This site asks a binder to satisfy two demands at once. Its helices and loops present a cluster of positive charge from lysine and arginine, which calls for acidic partners. Woven through that charge are a leucine, a phenylalanine and a glycine-containing loop, which call for close nonpolar packing. The target was an N-acetyltransferase domain-containing protein, from a family of enzymes that transfer acetyl groups.

Target sequence: MVHLFEGDNMNIEYKETHDFTREQLEELFLSVEWSSGHYPDKLVIAMKNFKTVISAWDGDKLIGMICAMDDGIMNAYVHYLLVNPKYHGLKIGRTLVSMIKEHYKDYLRIAVIAYDKELHFYENCGFEKSKDASPMFITSLWT

The binder was an antibody Fv, numbered sequentially along each chain.

Starting heavy and light chains: VH: EVQLVQSGAEVKKPGSSVKVSCKASGYTFTSYDMHWVRQAPGQGLEWIGYIAASGSYTKYAQKFQGRVTLTSDKSTSTAYMELSSLRSEDTAVYYCARDDIDYAGADVWGQGTTVTVSS VL: DIQMTQSPSSLSASVGDRVTITCRASEHIYDFLSWYQQKPGKVPKLLIYNADSLEEGVPSRFSGSGSGTDFTLTISSLQPEDVATYYCQHLWGATATFGQGTRLEIK

Predicted structure:
Amino acid sequence: MVHLFEGDNMNIEYKETHDFTREQLEELFLSVEWSSGHYPDKLVIAMKNFKTVISAWDGDKLIGMICAMDDGIMNAYVHYLLVNPKYHGLKIGRTLVSMIKEHYKDYLRIAVIAYDKELHFYENCGFEKSKDASPMFITSLWT
Amino acid sequence: EVQLVQSGAEVKKPGSSVKVSCKASGYTFTSYDMHWVRQAPGQGLEWIGYIAASGSYTKYAQKFQGRVTLTSDKSTSTAYMELSSLRSEDTAVYYCARDDIDYAGADVWGQGTTVTVSS
Amino acid sequence: DIQMTQSPSSLSASVGDRVTITCRASEHIYDFLSWYQQKPGKVPKLLIYNADSLEEGVPSRFSGSGSGTDFTLTISSLQPEDVATYYCQHLWGATATFGQGTRLEIK
Repeated sequence: MVHLFEGDNMNIEYKETHDFTREQLEELFLSVEWSSGHYPDKLVIAMKNFKTVISAWDGDKLIGMICAMDDGIMNAYVHYLLVNPKYHGLKIGRTLVSMIKEHYKDYLRIAVIAYDKELHFYENCGFEKSKDASPMFITSLWT
Repeated sequence: EVQLVQSGAEVKKPGSSVKVSCKASGYTFTSYDMHWVRQAPGQGLEWIGYIAASGSYTKYAQKFQGRVTLTSDKSTSTAYMELSSLRSEDTAVYYCARDDIDYAGADVWGQGTTVTVSS
Repeated sequence: DIQMTQSPSSLSASVGDRVTITCRASEHIYDFLSWYQQKPGKVPKLLIYNADSLEEGVPSRFSGSGSGTDFTLTISSLQPEDVATYYCQHLWGATATFGQGTRLEIK
């Protein structure tokens, strides 16, 4: 990673695709320690069903992605935004958010549920923290 | 208070090199990329390049590739720009400016360093 | 390198006028665009980041819009202190080039 500009060109490529191998998804999700990474066969199906999937690549390696559901006209919900920690400092997450914001520029709402440690990041991307609303879950997957 | 303080004015001969320093204070140095920008007399702003917050990589405008080197020293919170093979066209005010690694905008600028290249 | 083209190159307007400055990128830059104000003898000052976000301490009469290749800086009601040169800058990918600038004067 560190040597990417010390004599080599860095080339991170972004794709709009729903097609991923179970191994690509497993590696990415577990790199951020998300429990969904223990269900890579389900993730393959989920990626085909998300309305918008934008991914970041270092060659053939999946290193980041953003996934959204939507109603076609008014509301979009970003459920996954993750970047392999070895690739931090390269504005990949910020870039994925910019791509989603452009995709949904005519929608009335783009929503995300953010961990508290990520609030600054999302606020800098133009999201505003809810004042009186809380996310509510029925889940066994807290990560 | 967040500050970027640059080294003093320089007068140089064509063919020589100049190294400008930019000392940061009042913030976490490793949370911001450092950009270098110049402005020739009566002209607009011209981007030279940046060095990543980590110090691990740099990128330069094509025009300056091969003549400019950007470095940083995290222990002193100081960024450096060295420009070689100076020409009279390099006469300008040189600025450092920080950019948050998550933003698209340089919010704090150094005071500028005048570099004059004349024979 | 991505080229940024501003229009107009210069502009005169009256106090209270709505002023619009445009910036066009030679490639798609999403919302990786900032706007700066520079008064004579001063360092540039960030006005707008991420295309449409107002920097802290900047008067609300300034706003930015656009994404992709076409961007606009708007001053809703021009004030005497807004006399300056305005620059856009992209920060997309590996480079960060500036537009050529727009000089704004009061009639």

Every structure and every binding outcome described here was computed; none was measured.

In the starting model, light Asp31 paired with the target's Arg94 and Lys101, and heavy Asp99 with its Lys91. Heavy Tyr57 covered the target's Leu90, heavy Asp102 lay against its Phe121, and light Tyr30 and Phe32 lined its helix around Ser98. This design was the first reference.

The first variant combined three mutations: heavy Ser56 to Ile (CDR-H2), heavy Asp102 to Glu (CDR-H3) and light Phe32 to Leu (CDR-L1). Ser56 had no steady contact; Asp102 also made a backbone hydrogen bond to the target's Arg94; Phe32 touched Arg94, Thr95 and Ser98. Together they were expected to enhance affinity strongly, and all three entered the reference. The pose shifted. Ile56 met the target's Phe5, and heavy Tyr57 gained a hydrogen bond to the backbone of Lys86, but Glu102 kept only Phe121 and Leu32 lost Thr95. These mixed changes did not explain so large a gain.

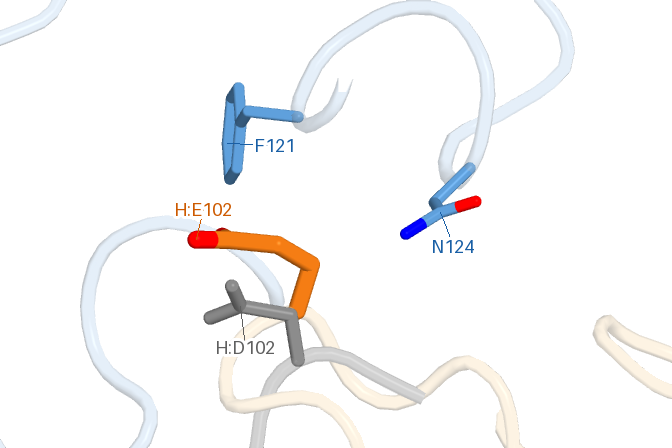
Heavy Asp102 to Glu, old side chain gray and new one orange, beside the target's Phe121 and Asn124 in blue. These views use one predicted model apiece and draw its polar contacts as dashes; a bond that most other predictions lack is treated as absent in the text.

The next variant carried heavy Tyr50 to Ile (CDR-H2), heavy Tyr103 to Glu (CDR-H3) and light Tyr30 to Met (CDR-L1). Tyr50 hydrogen-bonded to the backbone of the target's Gly89, Tyr103 packed against Lys91 and Arg94, and Tyr30 against Ser98, Met99 and Glu102. Affinity was expected to fall, and the reference stood. Met30 kept its neighbors and Glu103 bonded with Asn124, while Ile50 rested on Leu90. Isoleucine's inability to hydrogen-bond through its side chain may have contributed.

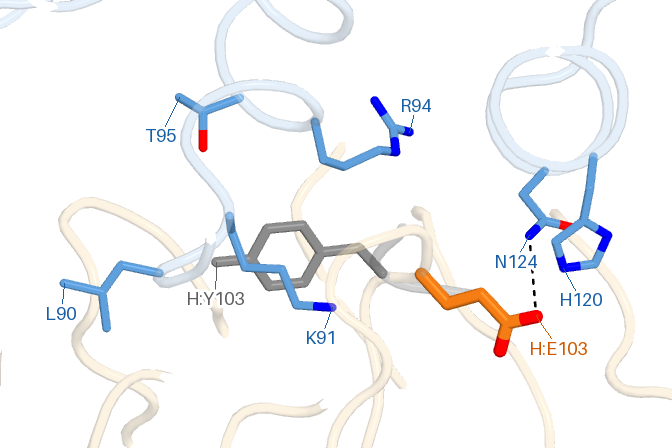
Heavy Tyr103 to Glu, near the target's Lys91, Arg94 and Asn124.

Heavy Tyr103 to Ile was then paired with light Trp92 to Pro (CDR-L3). Tyr103 still lay on the target's Lys91 and Arg94, and Trp92 on its Thr95. A strong reduction in affinity was expected, leaving the reference unchanged. The model could not place this variant reliably, so no new contacts could be read. Loss of two aromatic surfaces is a plausible cause.

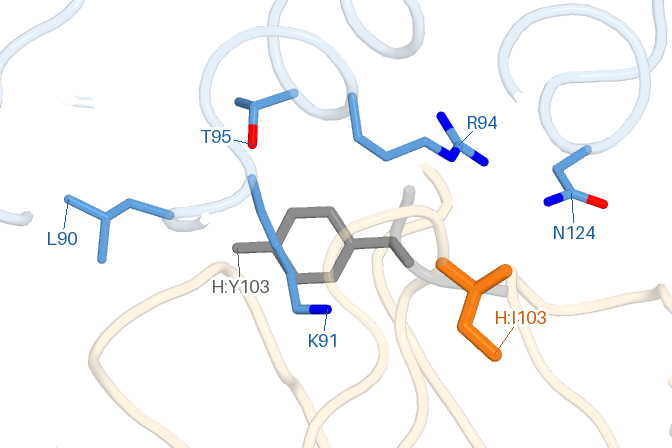
Heavy Tyr103 to Ile, near the target's Lys91, Arg94 and Asn124.

Another variant joined heavy Ile56 to Leu, heavy Ile101 to Val (CDR-H3) and heavy Tyr103 to Glu. Ile56 touched the target's Phe5, Ile101 touched nothing steadily, and Tyr103 covered Lys91 and Arg94. Affinity was expected to stay about the same, so the reference was retained. Leu56 lost Phe5, Val101 only grazed Lys91, and Glu103 exchanged its former neighbors for packing and a hydrogen bond with Asn124. The lost and gained contacts probably offset one another.

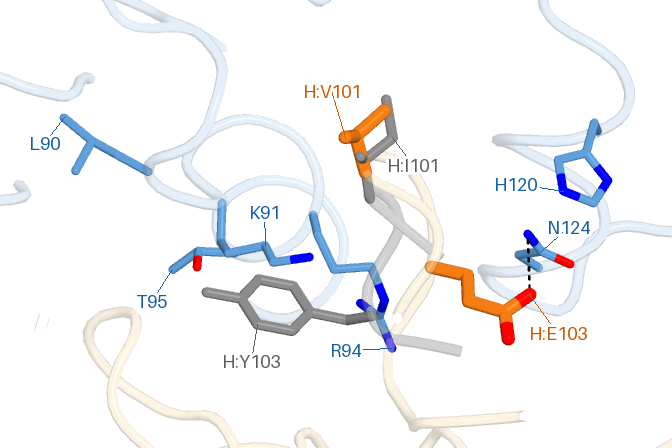
Heavy Tyr103 to Glu and Ile101 to Val, near the target's Lys91, Arg94 and Asn124.

Four mutations came next: heavy Tyr50 to Arg, Ile56 to Val and Tyr103 to Trp, with light Tyr49 to Arg in the framework. Their predecessors touched, in order, the target's Gly89 backbone, Phe5, the Lys91–Arg94 pair and Asn124. The set was expected to reduce affinity strongly and was not kept. Arg50 preserved the hydrogen bond to Gly89, and Trp103 reached His120, Phe121 and Asn124, but Val56 and Arg49 made only marginal contact. Two added positive charges on an already basic site may have been unfavorable.

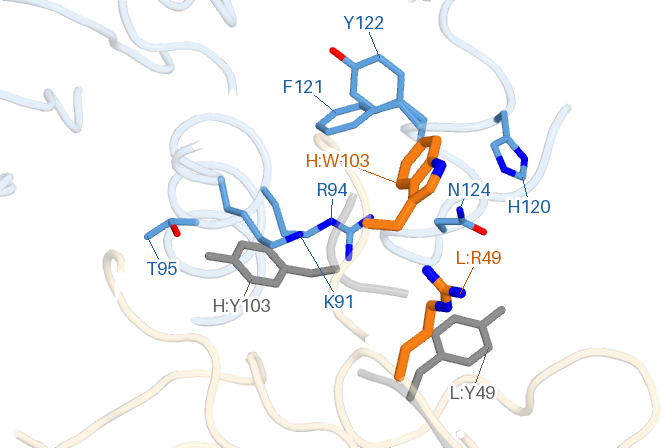
Heavy Tyr103 to Trp and light Tyr49 to Arg, near the target's His120, Phe121 and Asn124.

A further variant held heavy Tyr50 to Ile and three light-chain mutations: Asp31 to Pro, Tyr49 to Leu and Ala94 to Arg (CDR-L3). Asp31 paired with the target's Arg94 and Lys101 and hydrogen-bonded to Ser98; Tyr50 held the Gly89 backbone, Tyr49 met Asn124, and Ala94 met Leu90. Affinity was expected to drop sharply, and the reference remained. No dependable pose emerged. Removing the acid opposite two basic residues probably hurt, though its share could not be separated.

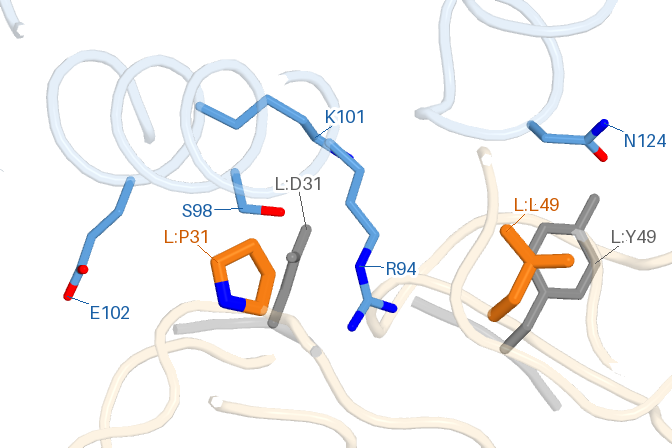
Light Asp31 to Pro and Tyr49 to Leu, near the target's Arg94, Ser98, Lys101 and Asn124.

Heavy Tyr57 to Ile (CDR-H2) was tried with heavy Glu102 to Asp. Tyr57 packed on the target's Phe5, Tyr87, His88 and Leu90 and bonded to the Lys86 backbone; Glu102 packed on Phe121. The pair was expected to enhance affinity, and both mutations joined the reference. Ile57 settled on Gly89 and Leu90, Asp102 kept Phe121, and the backbone of heavy Ile101 gained a hydrogen bond to Lys91. A compact nonpolar side chain may have suited the Gly89–Leu90 surface.

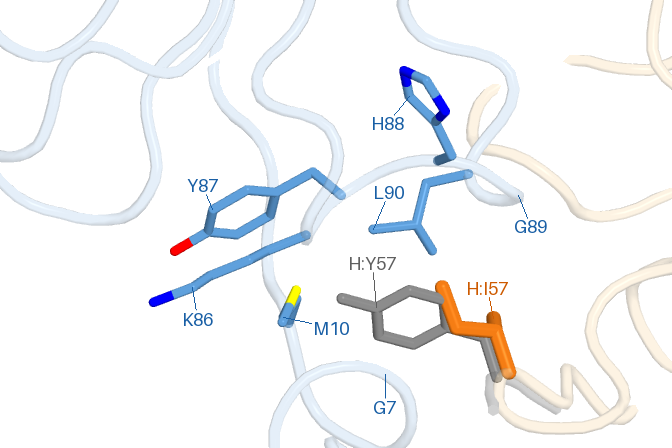
Heavy Tyr57 to Ile, near the target's Lys86, His88, Gly89 and Leu90.

Heavy Asp102 to Arg and Tyr103 to Gly were combined with light Tyr30 to Arg and Asp31 to Lys. Asp102 faced the target's Phe121, Tyr103 its Arg94, Tyr30 its Ser98, Met99 and Glu102, and Asp31 its Arg94 and Lys101. A strong loss of affinity was expected; the reference was unaltered. The pose was unreliable. Replacing acids with bases beside arginine and lysine probably introduced repulsion.

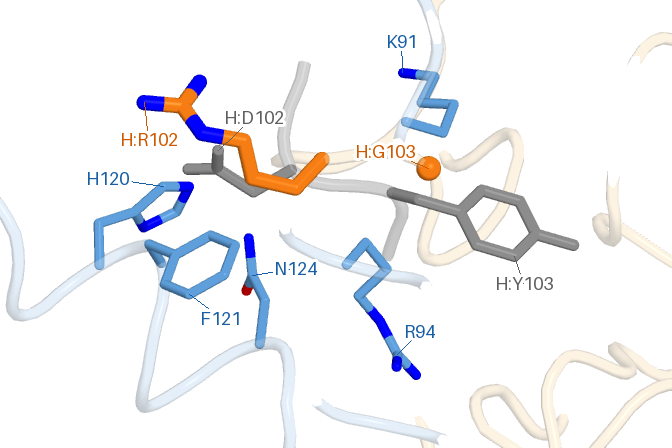
Heavy Asp102 to Arg and Tyr103 to Gly, laid onto the earlier pose near the target's Arg94, Phe121 and Asn124.

The following variant bore heavy Ile56 to Ser, heavy Tyr103 to Pro, light Leu32 to Met and light Leu91 to Asp (CDR-L3). Ile56 no longer had a steady contact, Tyr103 packed on the target's Arg94, Leu32 on Arg94 and Ser98, and Leu91 on Lys91. This combination was expected to enhance affinity, and it became the reference. Asp91 formed a salt bridge with Arg94, Met32 regained Thr95, and Pro103 covered both Lys91 and Arg94. The new acid–base pair is a likely contributor, though no mutation was isolated.

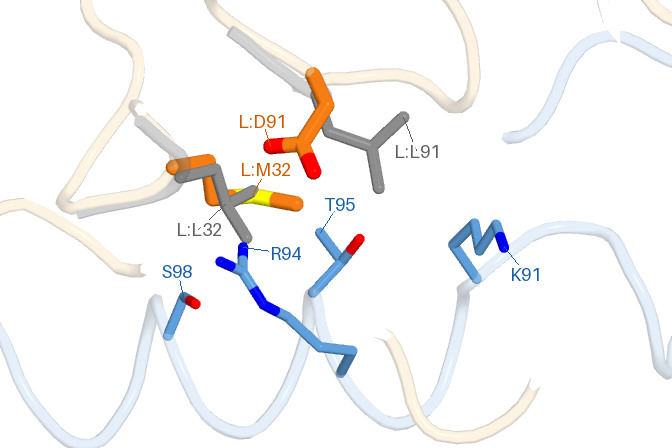
Light Leu32 to Met and Leu91 to Asp, near the target's Lys91, Arg94, Thr95 and Ser98.

Heavy Asp33 to Ser (CDR-H1), heavy Asp102 to Ser and light Ala94 to Gly were then introduced. Asp33 paired with the target's Lys91; Asp102 packed on His120 and Phe121, with a backbone hydrogen bond to Asn124; Ala94 touched Leu90. Affinity was expected to decline greatly, and the mutations were dropped. Both serines made only fleeting contact and Gly94 made none. Losing the charge opposite Lys91 probably mattered.

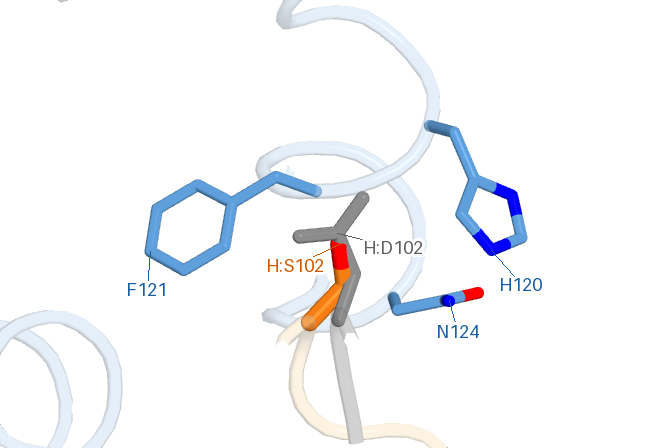
Heavy Asp102 to Ser, near the target's His120, Phe121 and Asn124.

Heavy Ala52 to Asn (CDR-H2) accompanied light Met32 to Tyr and Asp91 to Tyr. Ala52 barely met the target's Gly89, Met32 packed on Arg94, Thr95 and Ser98, and Asp91 paired with Arg94. The expected result was a severe reduction in affinity, and the reference was kept. The model gave no trustworthy placement. Tyrosine could not supply the negative charge lost at light 91, a probable part of the problem.

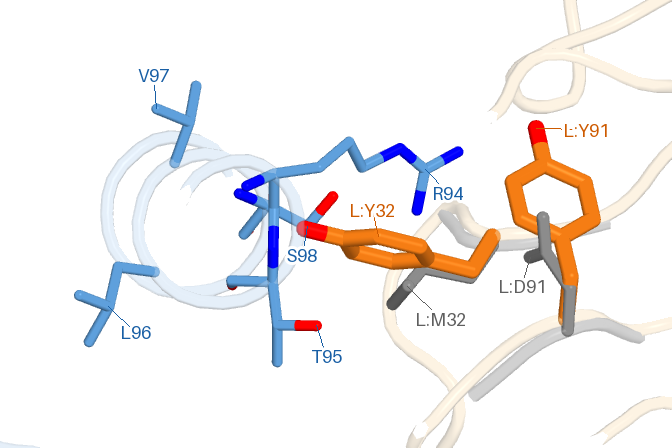
Light Met32 to Tyr and Asp91 to Tyr, laid onto the earlier pose near the target's Arg94, Thr95 and Ser98.

Another set comprised heavy Asp33 to Glu, Tyr50 to Gln and Asp102 to Glu, plus light Tyr30 to Asn. Asp33 paired with the target's Lys91, Tyr50 touched Gly89 and Lys91, Asp102 lay by His120, Phe121 and Asn124, and Tyr30 covered Ser98, Met99 and Glu102. The set was expected to reduce affinity markedly and was rejected. Its pose could not be trusted. Since both acids stayed acidic, the loss of two tyrosine rings may have weighed more.

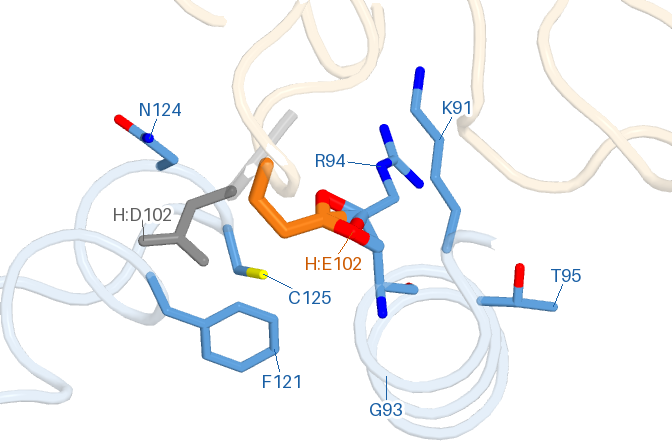
Heavy Asp102 to Glu, near the target's Arg94, Phe121 and Asn124.

Heavy Asp33 to Tyr was joined by light Gly93 to Val (CDR-L3). Asp33 held its salt bridge with the target's Lys91; Gly93 had no steady contact. Affinity was expected to fall steeply, so neither mutation was adopted. Tyr33 packed on Gly89 and Lys91, while heavy Asp99 and light Asp91 formed salt bridges with Lys91. These contacts did not explain the loss.

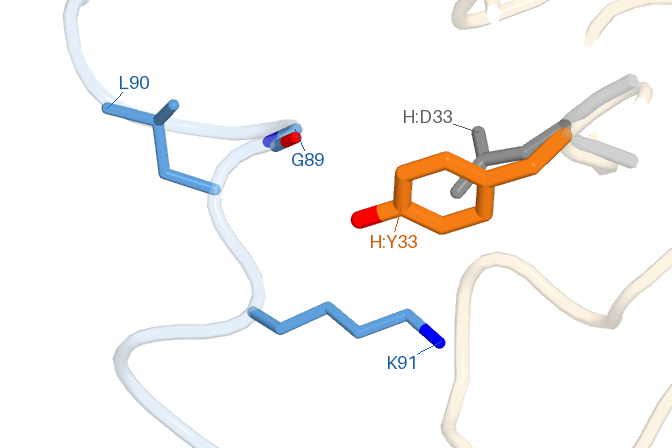
Heavy Asp33 to Tyr, near the target's Gly89, Leu90 and Lys91.

Heavy Asp100 to Ala and Asp102 to Pro (CDR-H3) were tested with light Tyr30 to Arg and Asp31 to Lys. Asp100 hydrogen-bonded to the target's His120, Asp102 contacted His120, Phe121 and Asn124, Tyr30 covered Ser98, Met99 and Glu102, and Asp31 engaged Ser98 and Lys101. A large reduction in affinity was expected, and the reference again stood. No reliable pose was obtained. Removing three acids from a basic site was probably unfavorable.

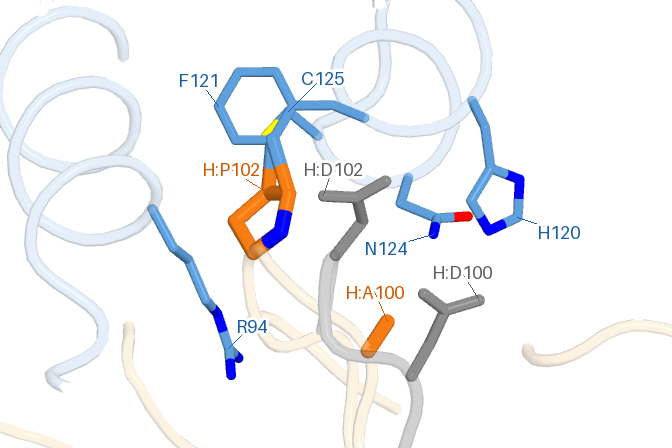
Heavy Asp102 to Pro and Asp100 to Ala, near the target's His120, Phe121 and Asn124.

The best design overall was therefore the variant that introduced heavy Pro103 and light Asp91. It differed from the start by heavy Tyr57 to Ile and Tyr103 to Pro, and light Phe32 to Met and Leu91 to Asp, and was expected to bind far more strongly.

Final heavy and light chains: VH: EVQLVQSGAEVKKPGSSVKVSCKASGYTFTSYDMHWVRQAPGQGLEWIGYIAASGSITKYAQKFQGRVTLTSDKSTSTAYMELSSLRSEDTAVYYCARDDIDPAGADVWGQGTTVTVSS VL: DIQMTQSPSSLSASVGDRVTITCRASEHIYDMLSWYQQKPGKVPKLLIYNADSLEEGVPSRFSGSGSGTDFTLTISSLQPEDVATYYCQHDWGATATFGQGTRLEIK

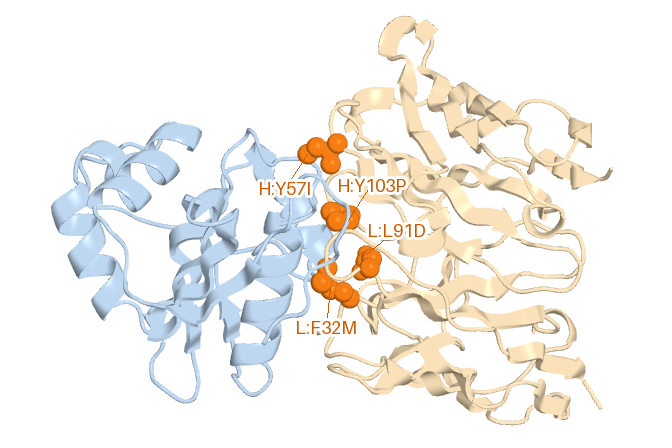
The complete final complex, target pale blue and binder pale orange, with side chains that differ from the start as orange spheres.

The predictions favored acids facing the target's basic patch: heavy Asp33 toward Lys91, light Asp31 toward Lys101 and light Asp91 toward Arg94. Every replacement of these three was expected to cost affinity, even Glu at heavy 33, though always alongside other mutations. Heavy 102 also favored an acid; Asp and Glu each appeared in improved designs, so the choice between them stayed open. Tyrosine was favored at heavy 50 and light 30, next to Gly89 and the Ser98–Glu102 helix. Near Leu90, heavy 57 favored compact, nonpolar Ile, and light 94 favored Ala over Gly or Arg. Light 32 favored flexible nonpolar Leu or Met. At heavy 103, Pro belonged to the best design, Glu was roughly neutral in one combination, and Ile, Trp and Gly appeared only in poorer ones. Heavy 56 seemed permissive. Above all, the predictions advised against adding positive charge to the binder here. Because most mutations were tested in groups, these preferences remain inferences about positions, not measured contributions.